The target, a bacterial DUF1653 domain-containing protein, had the sequence: MSDDNTASTADGESFGVEPGTYRHFKGARYEVIGVGRHSETEEPYVFYQTTTTPPTSWVRPLVMFVEPVSRDGYEGPRFARVEDAAD

The starting design, a 90-residue helical minibinder, had the sequence: MSREEFLRKVRKLLRKMPPEDRDRATKYVVRVLREIWERMARARSSGESRAVARWVEKQMRIILRVLEAMVARKIRSEEEIRRLARELAQ

Co-folded model of the target and the binder:
Amino acid sequence: MSDDNTASTADGESFGVEPGTYRHFKGARYEVIGVGRHSETEEPYVFYQTTTTPPTSWVRPLVMFVEPVSRDGYEGPRFARVEDAAD
Amino acid sequence: MSREEFLRKVRKLLRKMPPEDRDRATKYVVRVLREIWERMARARSSGESRAVARWVEKQMRIILRVLEAMVARKIRSEEEIRRLARELAQ
């Protein structure tokens, strides 16, 4: 135990995608559970769920999750994190 | 170039890299994509949308050229990535 003395807190394995509530640019809400990796390719994927009961679970490649969108008069993130206490 | 075509090319280039290089490249790509989003949001409030659209196109082309250089094994480190990206932006 001698080489992992640097604490990484921000943009590590999640690449800044934090758990919580996100709004899709078309309006729907999703809960991001976390970021995982494909076990063979190691490509990061975002795991998220609908807010229905029961929820539907989805995965999306991380670069496609964070992409900007310019469509139908909207310009901004495909998924935007919302604050917990909002509405 | 469309956003769909761009992302398809990015994912294809990332798959051609060893895992460690892919993570380093992914970190770079995500950082630039977030800067693009922030700049687009500012442009809507300030009325600079056309200039920002041209800048966005340039950033997407720079990303692809940096990733191509990584696949070709011409650069690997975060410092080399930043240096090449800066050079291409000038």
């Amino acid at each position: 135990m001698s080489d992992d003395n640097t604490a990484s807190t921000a943009d590590g394995e999640s690449f800044g995608v934090e758990p919580g509530t996100y709004r899709h640019f078309k309006g729907a809400r999703y809960e991001v559970i976390g970021v995982g990796r494909h076990s063979e390719t190691e490509e990061p994927y975002v795991f998220y769920q609908t807010t229905t009961t029961p929820p539907t679970s989805w995965v999306r490649p991380l670069v496609m999750f964070v992409e900007p969108v310019s469509r139908d008069g909207y310009e901004g993130p495909r998924f935007a994190r919302v604050e917990d206490a909002a509405d | 170039m469309s956003r769909e075509e761009f992302l398809r090319k990015v994912r294809k280039l990332l798959r051609k890299m060893p895992p460690e290089d892919r993570d380093r490249a992914t970190k770079y790509v995500v950082r630039v994509l977030r800067e693009i989003w922030e700049r687009m949001a500012r442009a809507r409030s300030s009325g600079e949308s056309r200039a920002v659209a041209r800048w966005v196109e340039k950033q997407m082309r720079i990303i692809l050229r940096v990733l191509e250089a990584m696949v070709a094994r011409k650069i690997r480190s975060e410092e080399e990535i930043r240096r090449l990206a800066r050079e291409l932006a000038q």

The site on the target combined a charged region (R37, E42, E43), a loop bearing F15 and G16, and a largely nonpolar stretch from P61 to P68, with G76 and P77 nearby. The binder faced it mainly with helices 1 and 2. All structures and effects described here were computed predictions and may not reflect real binding.

The T26I/V30M/I36F variant was compared with the starting design, and its predicted binding was judged far worse. These helix 2 positions had rested against target F15, V66 and P68, respectively. Larger side chains may have crowded that face, but the variant could not be placed reliably on the target, and it was discarded.

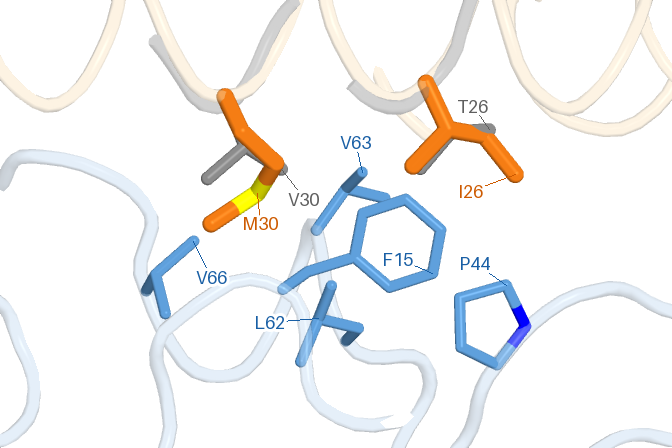
T26I and V30M near target F15, V63 and V66, with old side chains gray, new ones orange and target residues blue. Here and below, any dashes link polar atoms that lie close in one sampled model; only those that persist from model to model count as bonds in the text.

By the model's reckoning, R34K/I36V was a weaker binder than the starting design. Binder R34 had hydrogen-bonded to the backbone of target F15 and G16, an arrangement that lysine might reproduce poorly, while valine offered target P68 less surface than isoleucine. No dependable complex emerged to test either explanation.

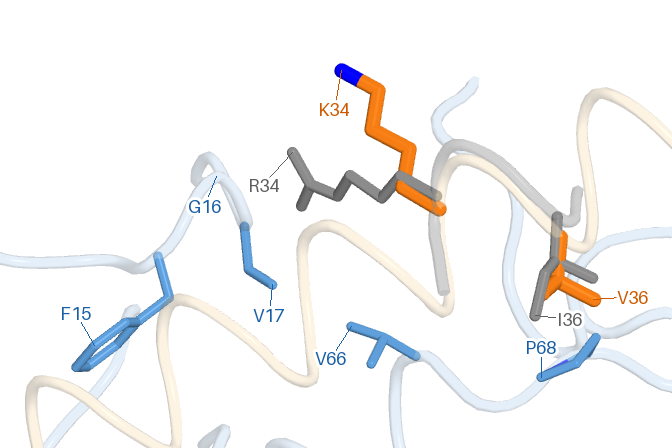
R34K and I36V with target F15, G16 and P68.

When E4K/R11N/I36L was introduced, predicted affinity fell sharply and the binding geometry became uncertain. In helix 1, E4 had made no lasting contact, but R11 had formed a salt bridge with target E43 and lain across P61, V63 and M64. Short, neutral asparagine probably could not fill both roles, although its effect was not isolated.

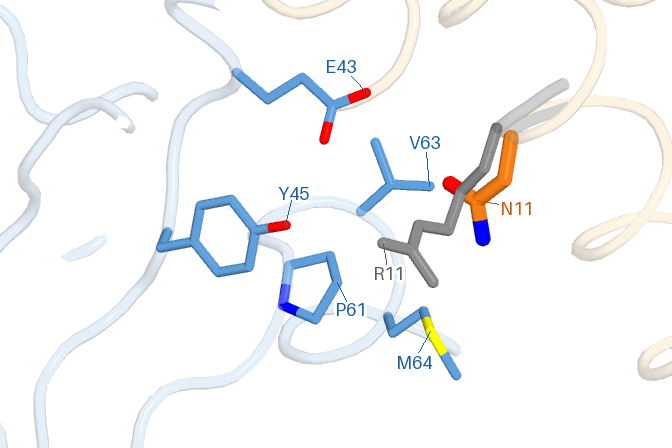
R11N with target E43, P61, V63 and M64.

Applied to the starting design, P19Q/K27R/I36W was predicted to favor binding. Binder Q19 still met target E42 and W36 still met target P68, while R27 only brushed target D11, G12 and F15, where lysine had packed against F15. These contacts did not explain the gain, but the variant became the best design so far.

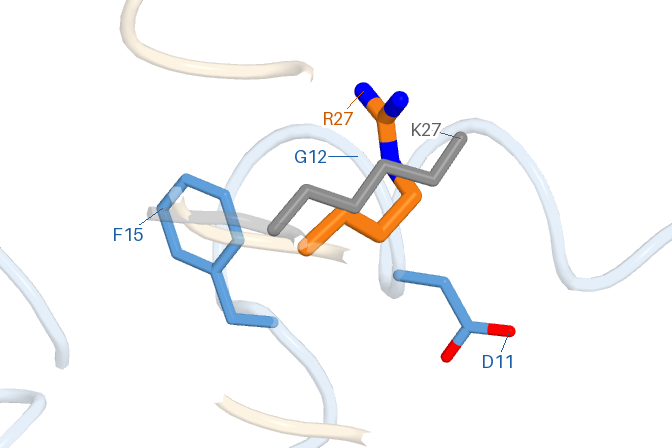
K27R with target D11, G12 and F15.

Modelled binding with R11V/D23V/S49I worsened greatly, leaving no trustworthy pose. Valines could not preserve the salt bridges from binder R11 to target E43 and from binder D23 to target R37. Those losses seemed likelier causes than the change in helix 3, where S49 had only grazed target E75.

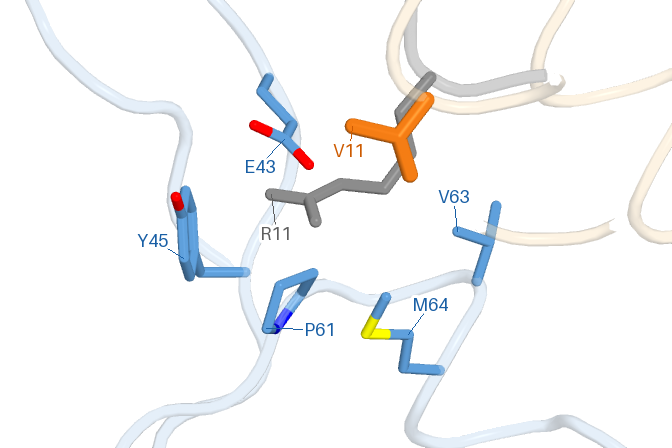
R11V with target E43, Y45, P61 and M64.

Set against the best design so far, Q19R/R22Y/R34L was judged far worse in predicted binding. Binder Q19 had touched target E42, and R22 had paired with that glutamate while hydrogen-bonding to the target T41 backbone. Tyrosine lacked the charge, and a leucine side chain at position 34 could not donate hydrogen bonds to the target loop. The new contacts could not be established.

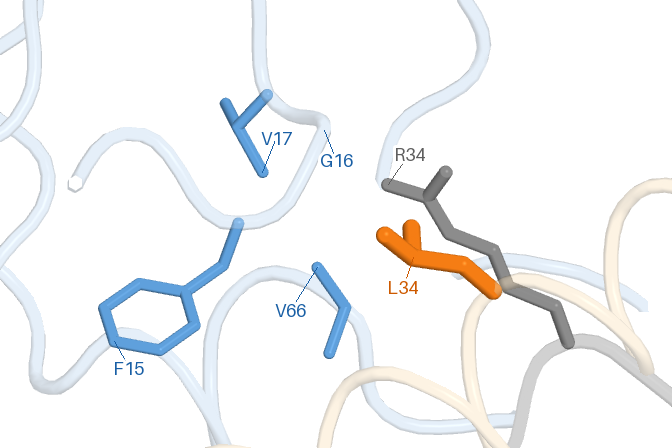
R34L with target F15, G16 and V66.

The model rated R22Q/L33T/R34E a much weaker binder and gave it no settled position. Two hydrogen-bonding arginines were removed, and binder L33, which had covered target V66 and P68, became smaller and more polar. Glutamate at position 34 was plausibly a poor partner for backbone carbonyls, which need hydrogen-bond donors.

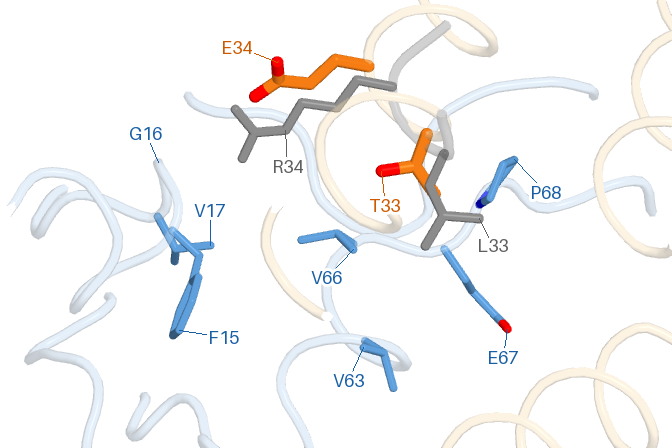
L33T and R34E with target F15, G16, V66 and P68.

With Q19K/L33V/R34E in the binder, expected affinity fell steeply, again without a reliable complex. Keeping binder R22 and a nonpolar residue at position 33 was therefore not enough. Suspicion fell on the shared R34E, though both variants also shortened L33.

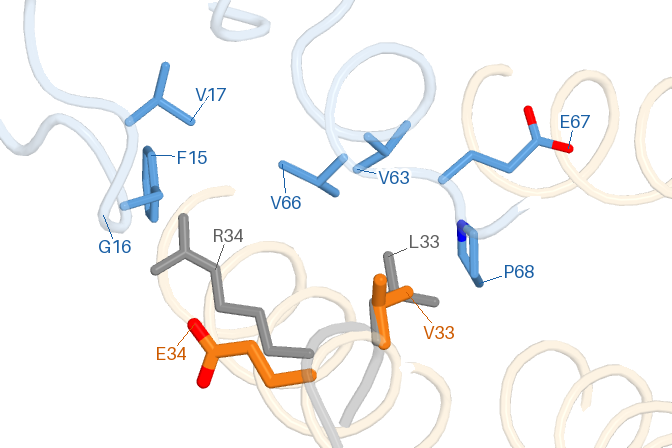
L33V and R34E with target F15, G16, V66 and P68.

Applied to the best design so far, W37A strongly favored binding in the prediction. Tryptophan had lain against target G76 and P77; alanine kept both contacts and added P68. Binder R3, L33 and M40 gained contacts with target P68, V63 and S70, respectively, although binder L7 lost target M64. Removing the bulky ring probably let helix 2 settle more snugly. This single mutation accounted for the gain and was carried forward.

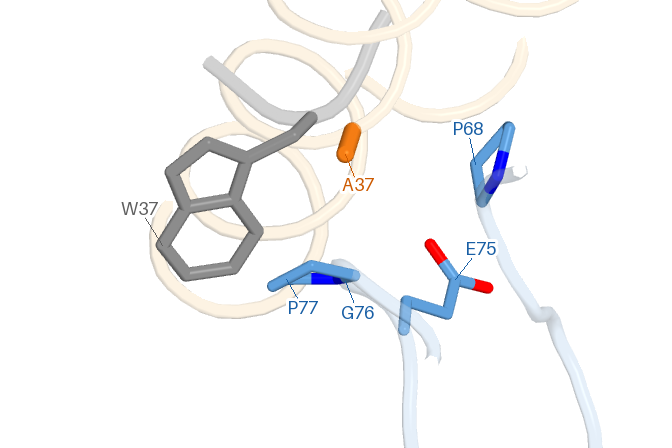
W37A with target P68, G76 and P77.

Computed binding with D23R/R34F worsened markedly. Binder position 23 still touched target F15, but exchanged its salt bridge with target R37 for one with E13. Binder F34 lay against target G16 and V66 without the former backbone hydrogen bonds. The new contacts apparently did not compensate for the original polar ones.

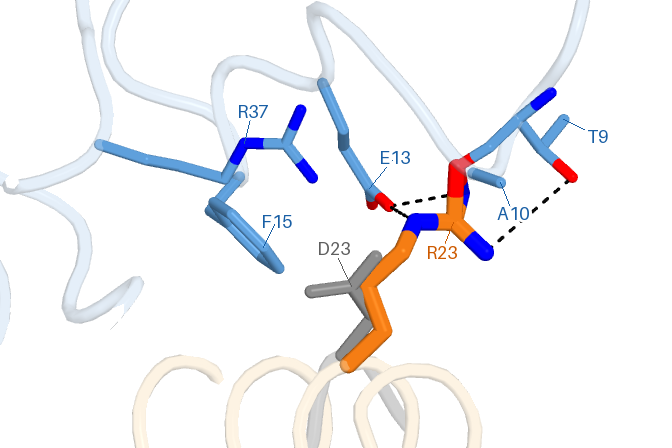
D23R with target E13, F15 and R37.

The R27K/W36I/S49R variant was weighed against the best design so far, and its predicted binding was judged better. Two mutations restored starting residues: K27 touched target F15 more lightly than arginine had, and I36 kept the contact with target P68. In helix 3, R49 packed against target E75, which serine had scarcely reached. A long, positive side chain may have suited that glutamate, but the contributions were not separated. All three mutations were retained.

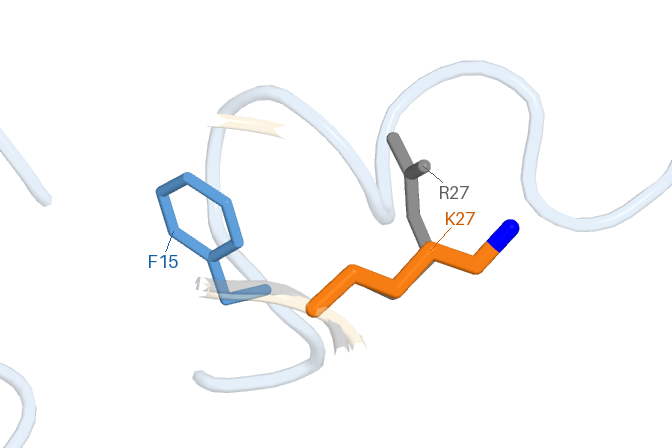
R27K with target F15.

By the model's estimate, L14I/K27L/A37G bound about as well as the best design so far. Binder position 14 still had no steady partner, L27 packed against target D11 and F15, and G37 only skimmed target P68, G76 and P77. A new backbone hydrogen bond between binder A41 and target E75 may have helped offset the lost methyl group. The variant was not adopted.

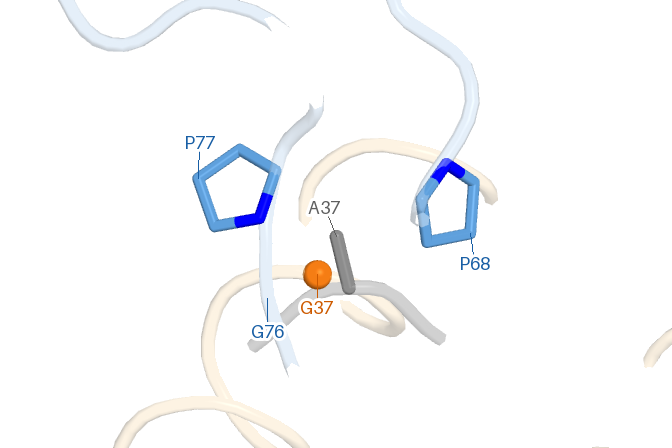
A37G with target P68, G76 and P77.

When D23F/A37P was introduced, predicted affinity dropped substantially. Binder F23 touched target E13, F15 and R37 but could form no salt bridge. Binder P37 met target G76 and P77 but not P68, and proline may also have strained helix 2. Along that helix, R34 lost its hydrogen bond to target F15, and M40 lost target P68 and S70.

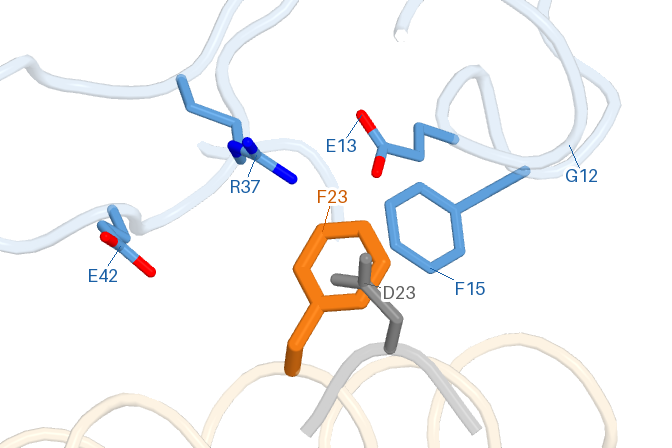
D23F with target E13, F15 and R37.

Applied to the best design so far, R11M/D23E/R49H strongly disfavored modelled binding. Binder M11 kept some packing but lost the salt bridge to target E43 and the contact with M64, suggesting that a long nonpolar chain was no substitute for arginine. However, binder E23 also lost target F15 while still pairing with R37, and H49 hardly reached target E75, so the cause remained uncertain.

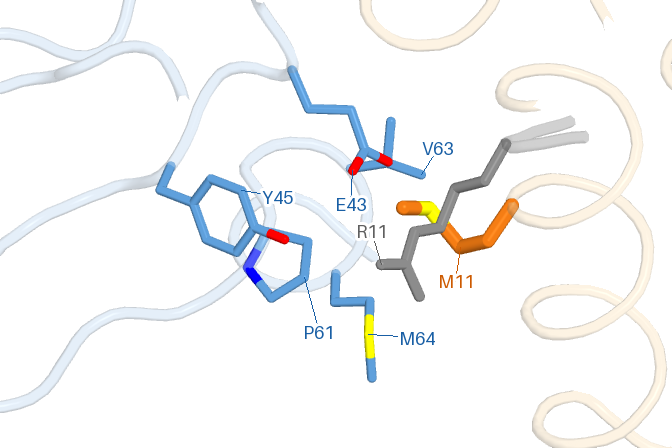
R11M with target E43, P61, V63 and M64.

Predicted binding with D23T/L33Y/A37T worsened severely. Binder T23 made a hydrogen bond to target R37 in place of the salt bridge, and binder T37 no longer met target P68. Y33 spread across target V63, V66, E67 and P68, while binder L7 and V30 lost target E67 and V66, respectively. The larger ring may have displaced its neighbours.

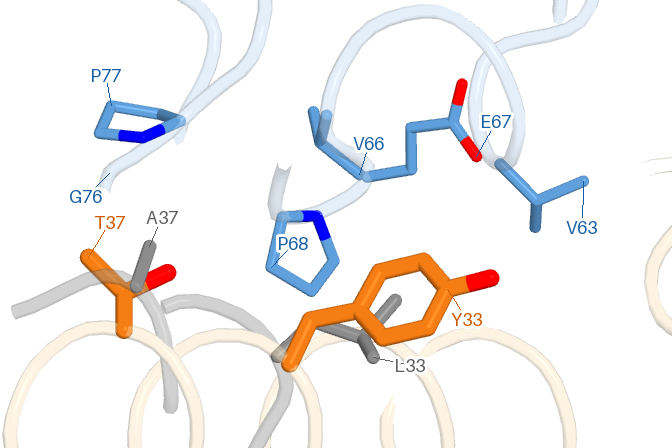
L33Y and A37T with target V63, V66, P68 and P77.

Compared with the best design so far, R3M/I36M was judged better in predicted binding. In helix 1, R3 had only grazed target P68, whereas M3 packed against E67 and P68. Binder M36 maintained the contact with target P68, and L7 and L33 both gained target V63. Flexible, nonpolar methionines plausibly fitted well around the proline, though neither was tested alone. Both were kept.

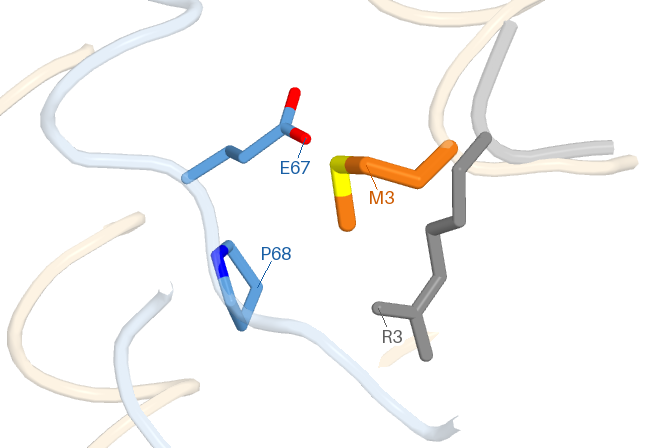
R3M with target E67 and P68.

This variant was the best overall and was predicted to bind far better than the starting design. It carried R3M/P19Q/I36M/W37A/S49R and had the sequence: MSMEEFLRKVRKLLRKMPQEDRDRATKYVVRVLREMAERMARARSSGERRAVARWVEKQMRIILRVLEAMVARKIRSEEEIRRLARELAQ

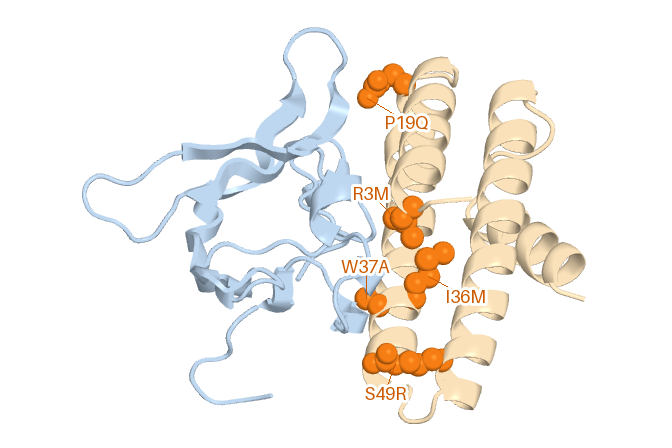
The final complex, with the target pale blue, the binder pale orange and side chains that differ from the start as orange spheres.

Taken together, the predictions favored a binder that kept three polar anchors: R11 against target E43 and the adjacent nonpolar surface, D23 against target R37, and R34 against the backbone of target F15 and G16. Every variant that altered one fared worse, even with a conservative replacement, although each carried other mutations. The same held for binder R22, the partner of the target T41 backbone.

The predictions also favored nonpolar packing over target V63 to P68, supplied by binder M3, L7, V30, L33, M36 and M40. Binder positions 19, 27 and 36 were comparatively permissive, with isoleucine, tryptophan and methionine at 36 all appearing in improved variants. The clearest preference was for a small residue at binder position 37, facing target P68 and P77: alanine far surpassed tryptophan, glycine was tolerated in combination, and proline and threonine appeared only in much poorer variants. The changes to avoid, by these predictions, were adding bulk there and trading a charged anchor for nonpolar contact.